The target is the E2 component of pyruvate dehydrogenase (dihydrolipoamide acetyltransferase) from Alteromonadaceae bacterium 2753L.S.0a.02.

Target sequence: MSMALCVLNQHMFSLIFKALNKAFVTDEKDAMEEESPEVIITEQSVIRVPNIGSQSAEIIEIHAKKGDIIKTDQVLIVLESEKCVLEIPSPYLCKIEEVLVHIGNIVSENDALIQVSPHS

Starting nanobody, numbered sequentially along the chain: EVQLVESGGGLVQPGGSLRLSCAASGSIFNYLILAWYRQAPGKGRELVAGITRNGNTEYADSVKGRFTISRDNAKNTLYLQMNSLRPEDTAVYYCAFIRAIRGLSEFRHYWGQGTLVTVSS

Here is the predicted structure of the unmutated complex.
Amino acid sequence: MSMALCVLNQHMFSLIFKALNKAFVTDEKDAMEEESPEVIITEQSVIRVPNIGSQSAEIIEIHAKKGDIIKTDQVLIVLESEKCVLEIPSPYLCKIEEVLVHIGNIVSENDALIQVSPHS
Amino acid sequence: EVQLVESGGGLVQPGGSLRLSCAASGSIFNYLILAWYRQAPGKGRELVAGITRNGNTEYADSVKGRFTISRDNAKNTLYLQMNSLRPEDTAVYYCAFIRAIRGLSEFRHYWGQGTLVTVSS
């Protein structure tokens, strides 16, 4: 299986470069110790592939394992599509019950990735 | 999570050169953009240079022609060659590895701890 290489042409990169520079002012405030408030859940849930802007993507990294306590916005999975390399952050403060995927799996929007449970 | 360690900073006279390195604890290939930022005293952090997986580069206007970003995937290292240094280049330099979140509309930066460059006569 040949992984599609995410390629940014020069024009697209120039646009992203300007966007990254503009977002920098906000990043100063994001460098403070305090992060976004934690989002909790009250029952077991399944974290799924969000809208990824592509038909499908390959799982290239998994940063979650059963028993982990994961904070909101902590990276769980990295995907590669034809267009880019994407992180899937956790939407919740939660405990990992089961990782449903493996590196090399091809996934699409709404595919199940991780079963999670509340962590108070 | 990748650990990034910058090195190569120091004191240099105007017109001098320095080469910064950013050593990564893992593969640098799986990031959308690798970049150098800098933060001068009393100023915000600014983007200096970036390089994509396929080698496209961009530079801030203030450094274009003087700085060169490069990468070595085999050594998992990002470089910044800085030539013709000026006092206004004085800053803490940070490497950053960048991935997209929610397509190309939101990004996450993984930062090093920084290396100080002082350009002073």
């Amino acid at each position: 299986m040949s992984m599609a290489l995410c390629v940014l042409n020069q024009h697209m990169f120039s646009l992203i470069f300007k966007a990254l520079n503009k977002a920098f002012v906000t990043d100063e405030k994001d460098a403070m110790e305090e992060e976004s408030p934690e989002v909790i859940i009250t029952e077991q849930s399944v974290i799924r592939v969000p809208n990824i802007g592509s038909q499908s993507a390959e799982i290239i990294e998994i940063h979650a394992k059963k028993g982990d306590i994961i904070k909101t916005d902590q990276v769980l999975i990295v995907l590669e599509s034809e267009k880019c390399v994407l992180e899937i952050p956790s939407p919740y403060l939660c405990k990992i019950e089961e990782v449903l995927v493996h590196i090399g799996n091809i996934v699409s929007e709404n595919d199940a990735l991780i079963q999670v449970s509340p962590h108070s | 999570e990748v650990q990034l360690v910058e090195s190569g900073g120091g004191l240099v006279q105007p017109g001098g050169s320095l080469r910064l390195s950013c050593a990564a604890s893992g593969s640098i290939f799986n990031y959308l953009i690798l970049a150098w930022y800098r933060q001068a005293p009393g100023k915000g952090r600014e983007l200096v240079a970036g390089i994509t997986r396929n080698g496209n580069t961009e530079y801030a206007d203030s450094v274009k022609g003087r700085f060169t970003i490069s990468r070595d995937n085999a050594k998992n290292t990002l470089y910044l060659q800085m030539n013709s240094l000026r006092p206004e280049d004085t800053a803490v330099y940070y490497c950053a590895f960048i991935r997209a979140i929610r397509g190309l509309s939101e990004f996450r930066h993984y930062w090093g701890q920084g290396t100080l460059v002082t350009v002073s006569s």

All structures here, and all verdicts on whether a change helps, harms or preserves binding, are computed rather than measured.

The first trial makes R108L and Y110F in the binder's CDR3 loop, and comes out behind in the prediction. Originally, R108 forms a salt bridge with target E87 and a hydrogen bond to the backbone of target D73, while Y110 also hydrogen-bonds to E87. The variant cannot be placed reliably on the target, plausibly because neither new side chain can make those polar contacts. The starting design remains the running best.

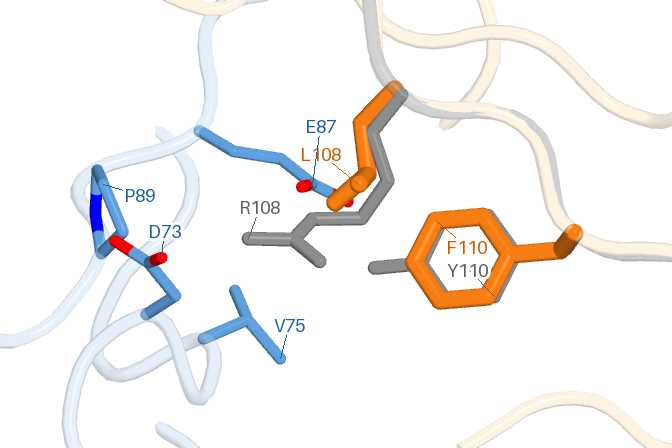
R108L and Y110F overlaid on the earlier pose near target D73 and E87, with old side chains gray, new ones orange and target residues blue. Each close-up shows one of several predicted models, with close polar atoms joined by dashes; the text follows the consensus of the predictions, so the two can differ.

Trial 2 pairs L32D in CDR1 with R102Y in CDR3, and the modelled interaction gets much stronger. Where L32 rested against target L8 and C84, aspartate contacts L5 and V85 and hydrogen-bonds to the V85 backbone. R102 only grazed target P89, whereas tyrosine lies against P50, L86 and I88 and pairs its backbone with that of E87. An aromatic ring probably suits this hydrophobic patch better than a charge, although either change could drive the gain. Both are carried forward.

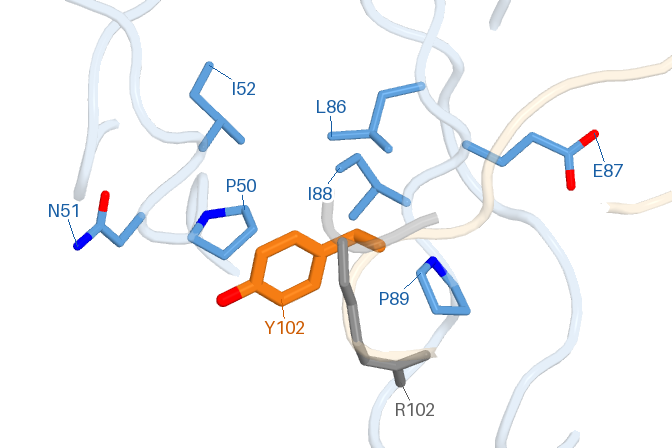
R102Y beside target P50, L86, E87 and I88.

Next come D32I, R99T and Y102V, which are predicted to weaken binding. Valine keeps the tyrosine's contacts, but isoleucine gives up the hydrogen bond to target V85. In CDR3, threonine replaces R99's salt bridges to target E61 and E87 with a hydrogen bond to E87. Binder R53 also loses its salt bridge to target E80, so poorer charge pairing is a likely cause.

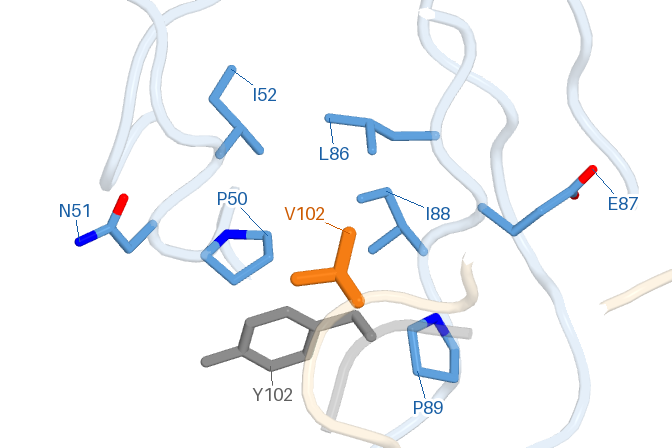
Y102V among target P50, L86 and I88.

In trial 4, T57Q in CDR2 joins R99M and L104W in CDR3, and the predicted effect is strongly negative. Beforehand, T57 bonds through its backbone to target Q10, and L104 just brushes target S2. No dependable pose emerges afterward. Methionine cannot replace R99's salt bridges, and tryptophan may crowd the target's N-terminus.

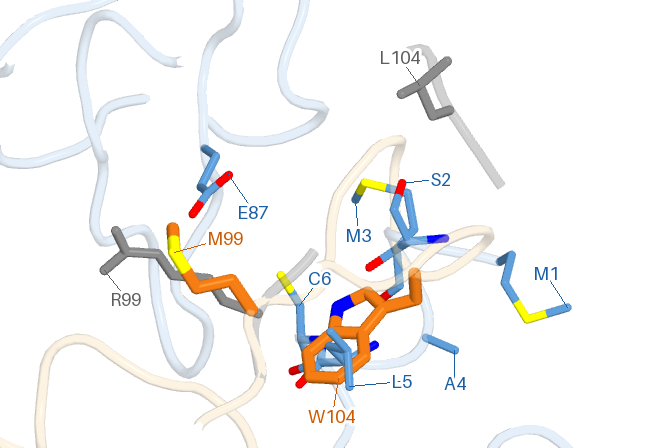
R99M and L104W on the earlier pose, with target M1 through C6 and E87.

Trial 5 combines N30K and Y31V in CDR1 with I101A in CDR3, and the modelled interaction gets weaker. Lysine trades a hydrogen bond to target E61 for a salt bridge with E80, while binder position 31 stays peripheral. Alanine touches target E87 instead of P89, and neighboring binder Y102 loses target I88. Reduced hydrophobic packing may outweigh the new charge pair.

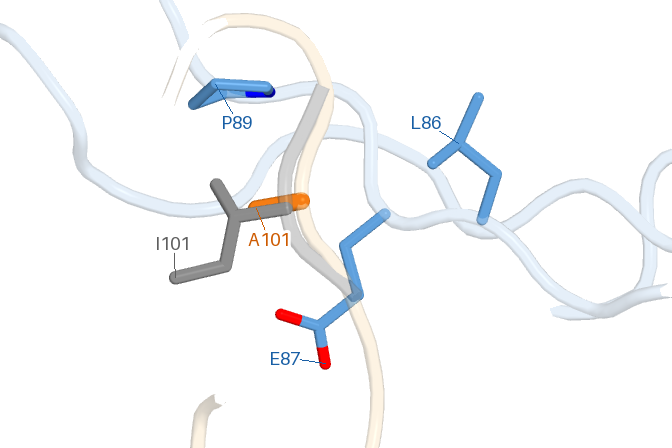
I101A next to target L86, E87 and P89.

With N30S and L104A, trial 6 comes out ahead in the prediction. N30 had leaned on target I60 and hydrogen-bonded to E61, whereas serine only skims the surface. Binder position 104 goes from a glancing touch on target S2 to no steady contact. These contacts do not explain the gain, but both changes enter the running best.

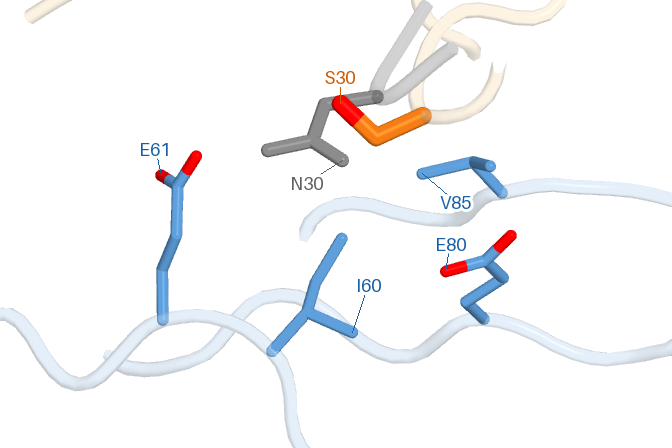
N30S near target I60, E61, E80 and V85.

Trial 7 introduces I51P and R53K in CDR2 along with I101Q, and is predicted to weaken binding greatly. In the running best, R53 pairs with target E80 and lies along C84 and V85, I101 covers target P89, and I51 scarcely reaches target F13. The variant has no trustworthy pose. Lysine keeps the charge but changes its geometry, proline may distort the backbone, and glutamine brings polarity to a hydrophobic contact.

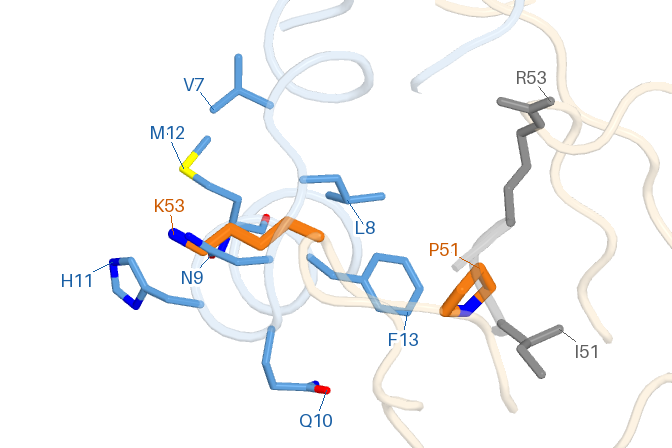
R53K and I51P on the earlier pose, with target V7 through F13.

N56L and E106N, in trial 8, leave predicted binding about the same. In CDR2, leucine swaps asparagine's contact with target Q10 for N9 and F13, apparently an even trade. CDR3 position 106 has no lasting contact in either form. Neither change is adopted here.

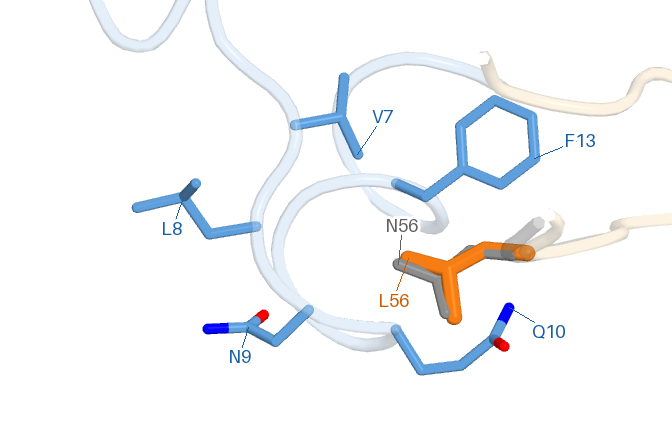
N56L alongside target N9, Q10 and F13.

Trial 9 tests R99S with A104V and falls far behind in the prediction. The complex cannot be modelled with confidence. Since A104 had no steady partner, suspicion falls mainly on the loss of R99: serine has neither the charge for target E61 and E87 nor the length to lie across V78 and V85.

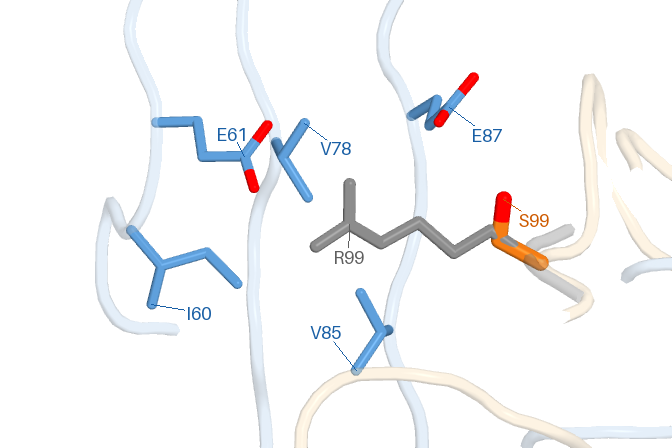
R99S on the earlier pose, facing target E61, V78, V85 and E87.

For S30T and R53N in trial 10, the predicted effect is strongly negative. Binder position 30 remains marginal, but N53 merely grazes target K83, giving up arginine's salt bridge to E80 and its packing on C84 and V85. Hydrogen bonds from binder D32 to target V85 and from binder L47 to target N21 disappear too. This suggests that R53 helps seat the wider interface.

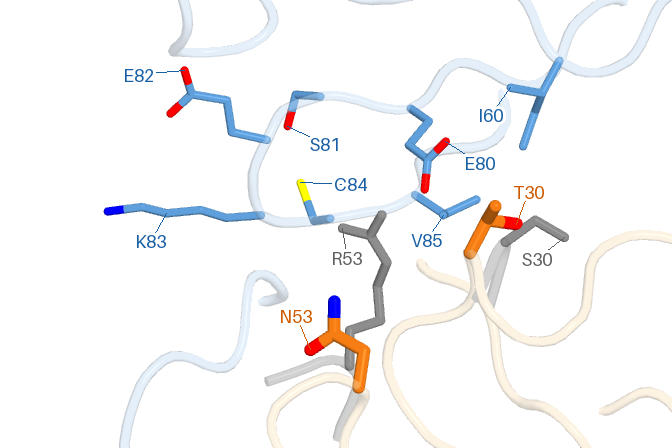
R53N and S30T with target I60 and E80 through V85.

Trial 11 makes S30N and, in CDR3, S105R, and the modelled interaction gets far weaker. Neither serine had a substantial contact, and there is no reliable new pose to inspect. Because earlier designs accommodate N30, the bulky, charged arginine is the likelier cause.

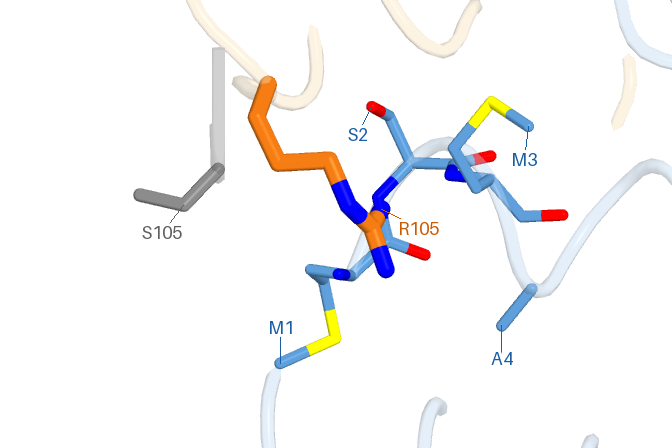
S105R on the earlier pose, near target M1 through A4.

D32F, R53L and E106H follow in trial 12 and are predicted to weaken binding sharply. The variant's placement is uncertain, but these hydrophobic side chains cannot reproduce D32's hydrogen bond to target V85 or R53's salt bridge to target E80. Binder E106 had no steady contact to lose.

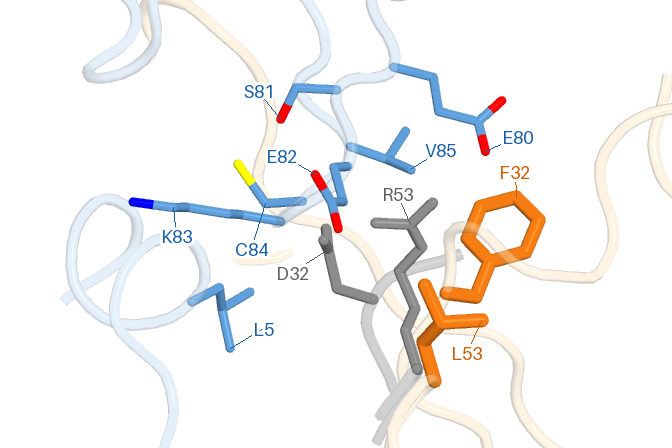
R53L and D32F on the earlier pose, beside target L5, E80, C84 and V85.

Trial 13 brings together F29S in CDR1, S105T and E106N, and the predicted effect is positive. F29 lightly touched target E80 and V85, and serine keeps only the brush with E80. T105 just reaches target L5, while N106 has no steady partner. Such faint contacts offer no clear explanation. All three changes join the running best.

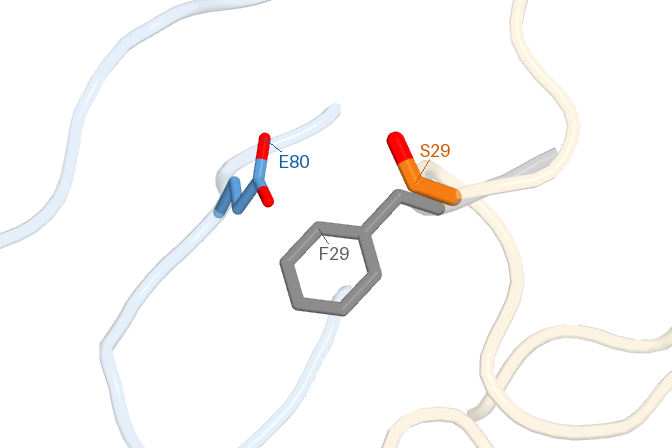
F29S near target E80.

In trial 14, the CDR3 changes G103D and H109F come out behind in the prediction. Phenylalanine meets target L20 where histidine met F24, and position 103 shifts its slight touch from target M3 to S2. Binder I33 gains target L20, but both I33 and T52 lose target V7, and Y102 loses target L86. The packing seems to rearrange at a net cost.

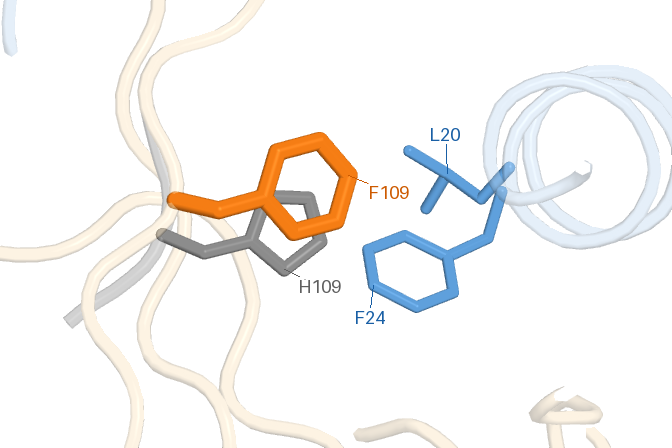
H109F with target L20 and F24.

Trial 15 applies D32I and R99Y, and the modelled interaction gets much weaker. No convincing pose results. Isoleucine's side chain cannot hydrogen-bond to target V85, and tyrosine cannot form salt bridges with target E61 and E87, so bulk appears to be a poor substitute for those polar contacts.

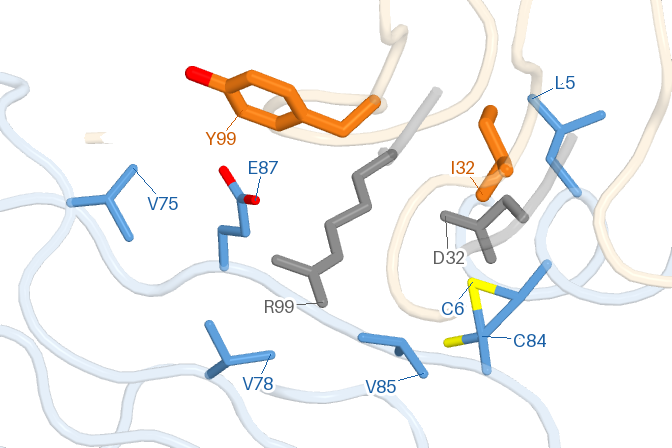
R99Y and D32I with target V78, C84, V85 and E87.

A104P and F107L, in trial 16, land far behind in the prediction. In the running best's CDR3, F107 nestles against target L5, I16 and L20, while A104 hardly touches target M3 and A4. Leucine may underfill that hydrophobic patch, or proline may bend the loop, but without a credible pose both ideas remain guesses.

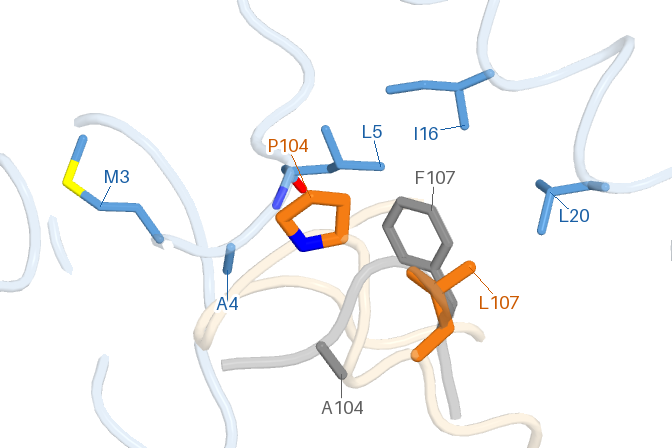
F107L and A104P on the earlier pose, near target A4, L5, I16 and L20.

Trial 17 couples S30T with I101F and is predicted to weaken binding. Threonine settles against target I60, which serine only grazed, and phenylalanine adds target V75 to the existing P89 contact. However, binder Y102 loses target I88, and R108 loses its packing against target E87. The larger ring may gain contact at its neighbors' expense.

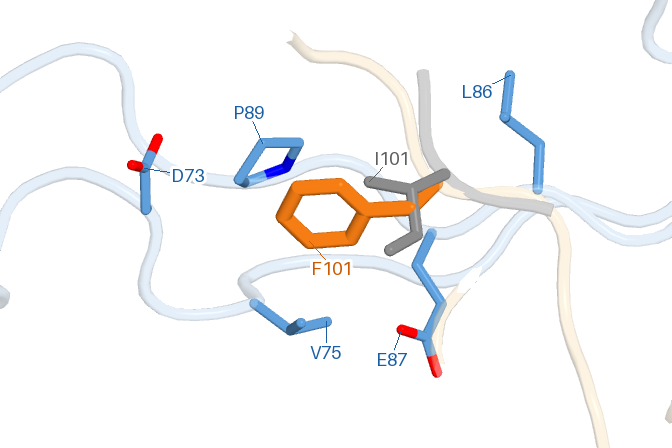
I101F beside target V75, E87 and P89.

The overall best design comes from trial 13 and carries F29S, N30S, L32D, R102Y, L104A, S105T and E106N. It comes out far ahead of the start in the prediction, with a confidently modelled interface.

Final sequence: EVQLVESGGGLVQPGGSLRLSCAASGSISSYDILAWYRQAPGKGRELVAGITRNGNTEYADSVKGRFTISRDNAKNTLYLQMNSLRPEDTAVYYCAFIRAIYGATNFRHYWGQGTLVTVSS

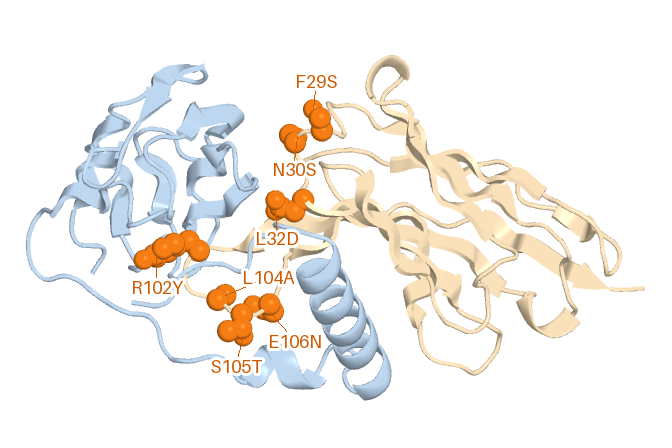
The final complex, with the target pale blue, the binder pale orange and side chains that differ from the start as orange spheres.

Against this target, the predictions favor a binder that grips the strand around target V85 and E87 and answers the nearby acidic residues. That means arginine at binder position 53 for target E80, at 99 for E61 and E87, and at 108 for E87, supported by a hydrogen bond from binder Y110. Binder D32 and the backbones of A100 and Y102 hydrogen-bond to the strand's backbone.

Around this core, the predictions favor well-fitted hydrophobic and aromatic side chains: I101 on target P89, Y102 on target P50, L86 and I88, and F107 on target L5, I16 and L20. Binder I33, Y37, L47, T52, E58 and H109 help cover the target's helical face from Q10 to F24. Small side chains suit peripheral binder positions 29, 30, 104 and 105.

Every trial bundles changes, so these individual preferences are inferences. Still, the predictions argue against removing the salt-bridging arginines, making binder position 32 hydrophobic, resizing I101, or adding bulk or proline around binder positions 104 and 105.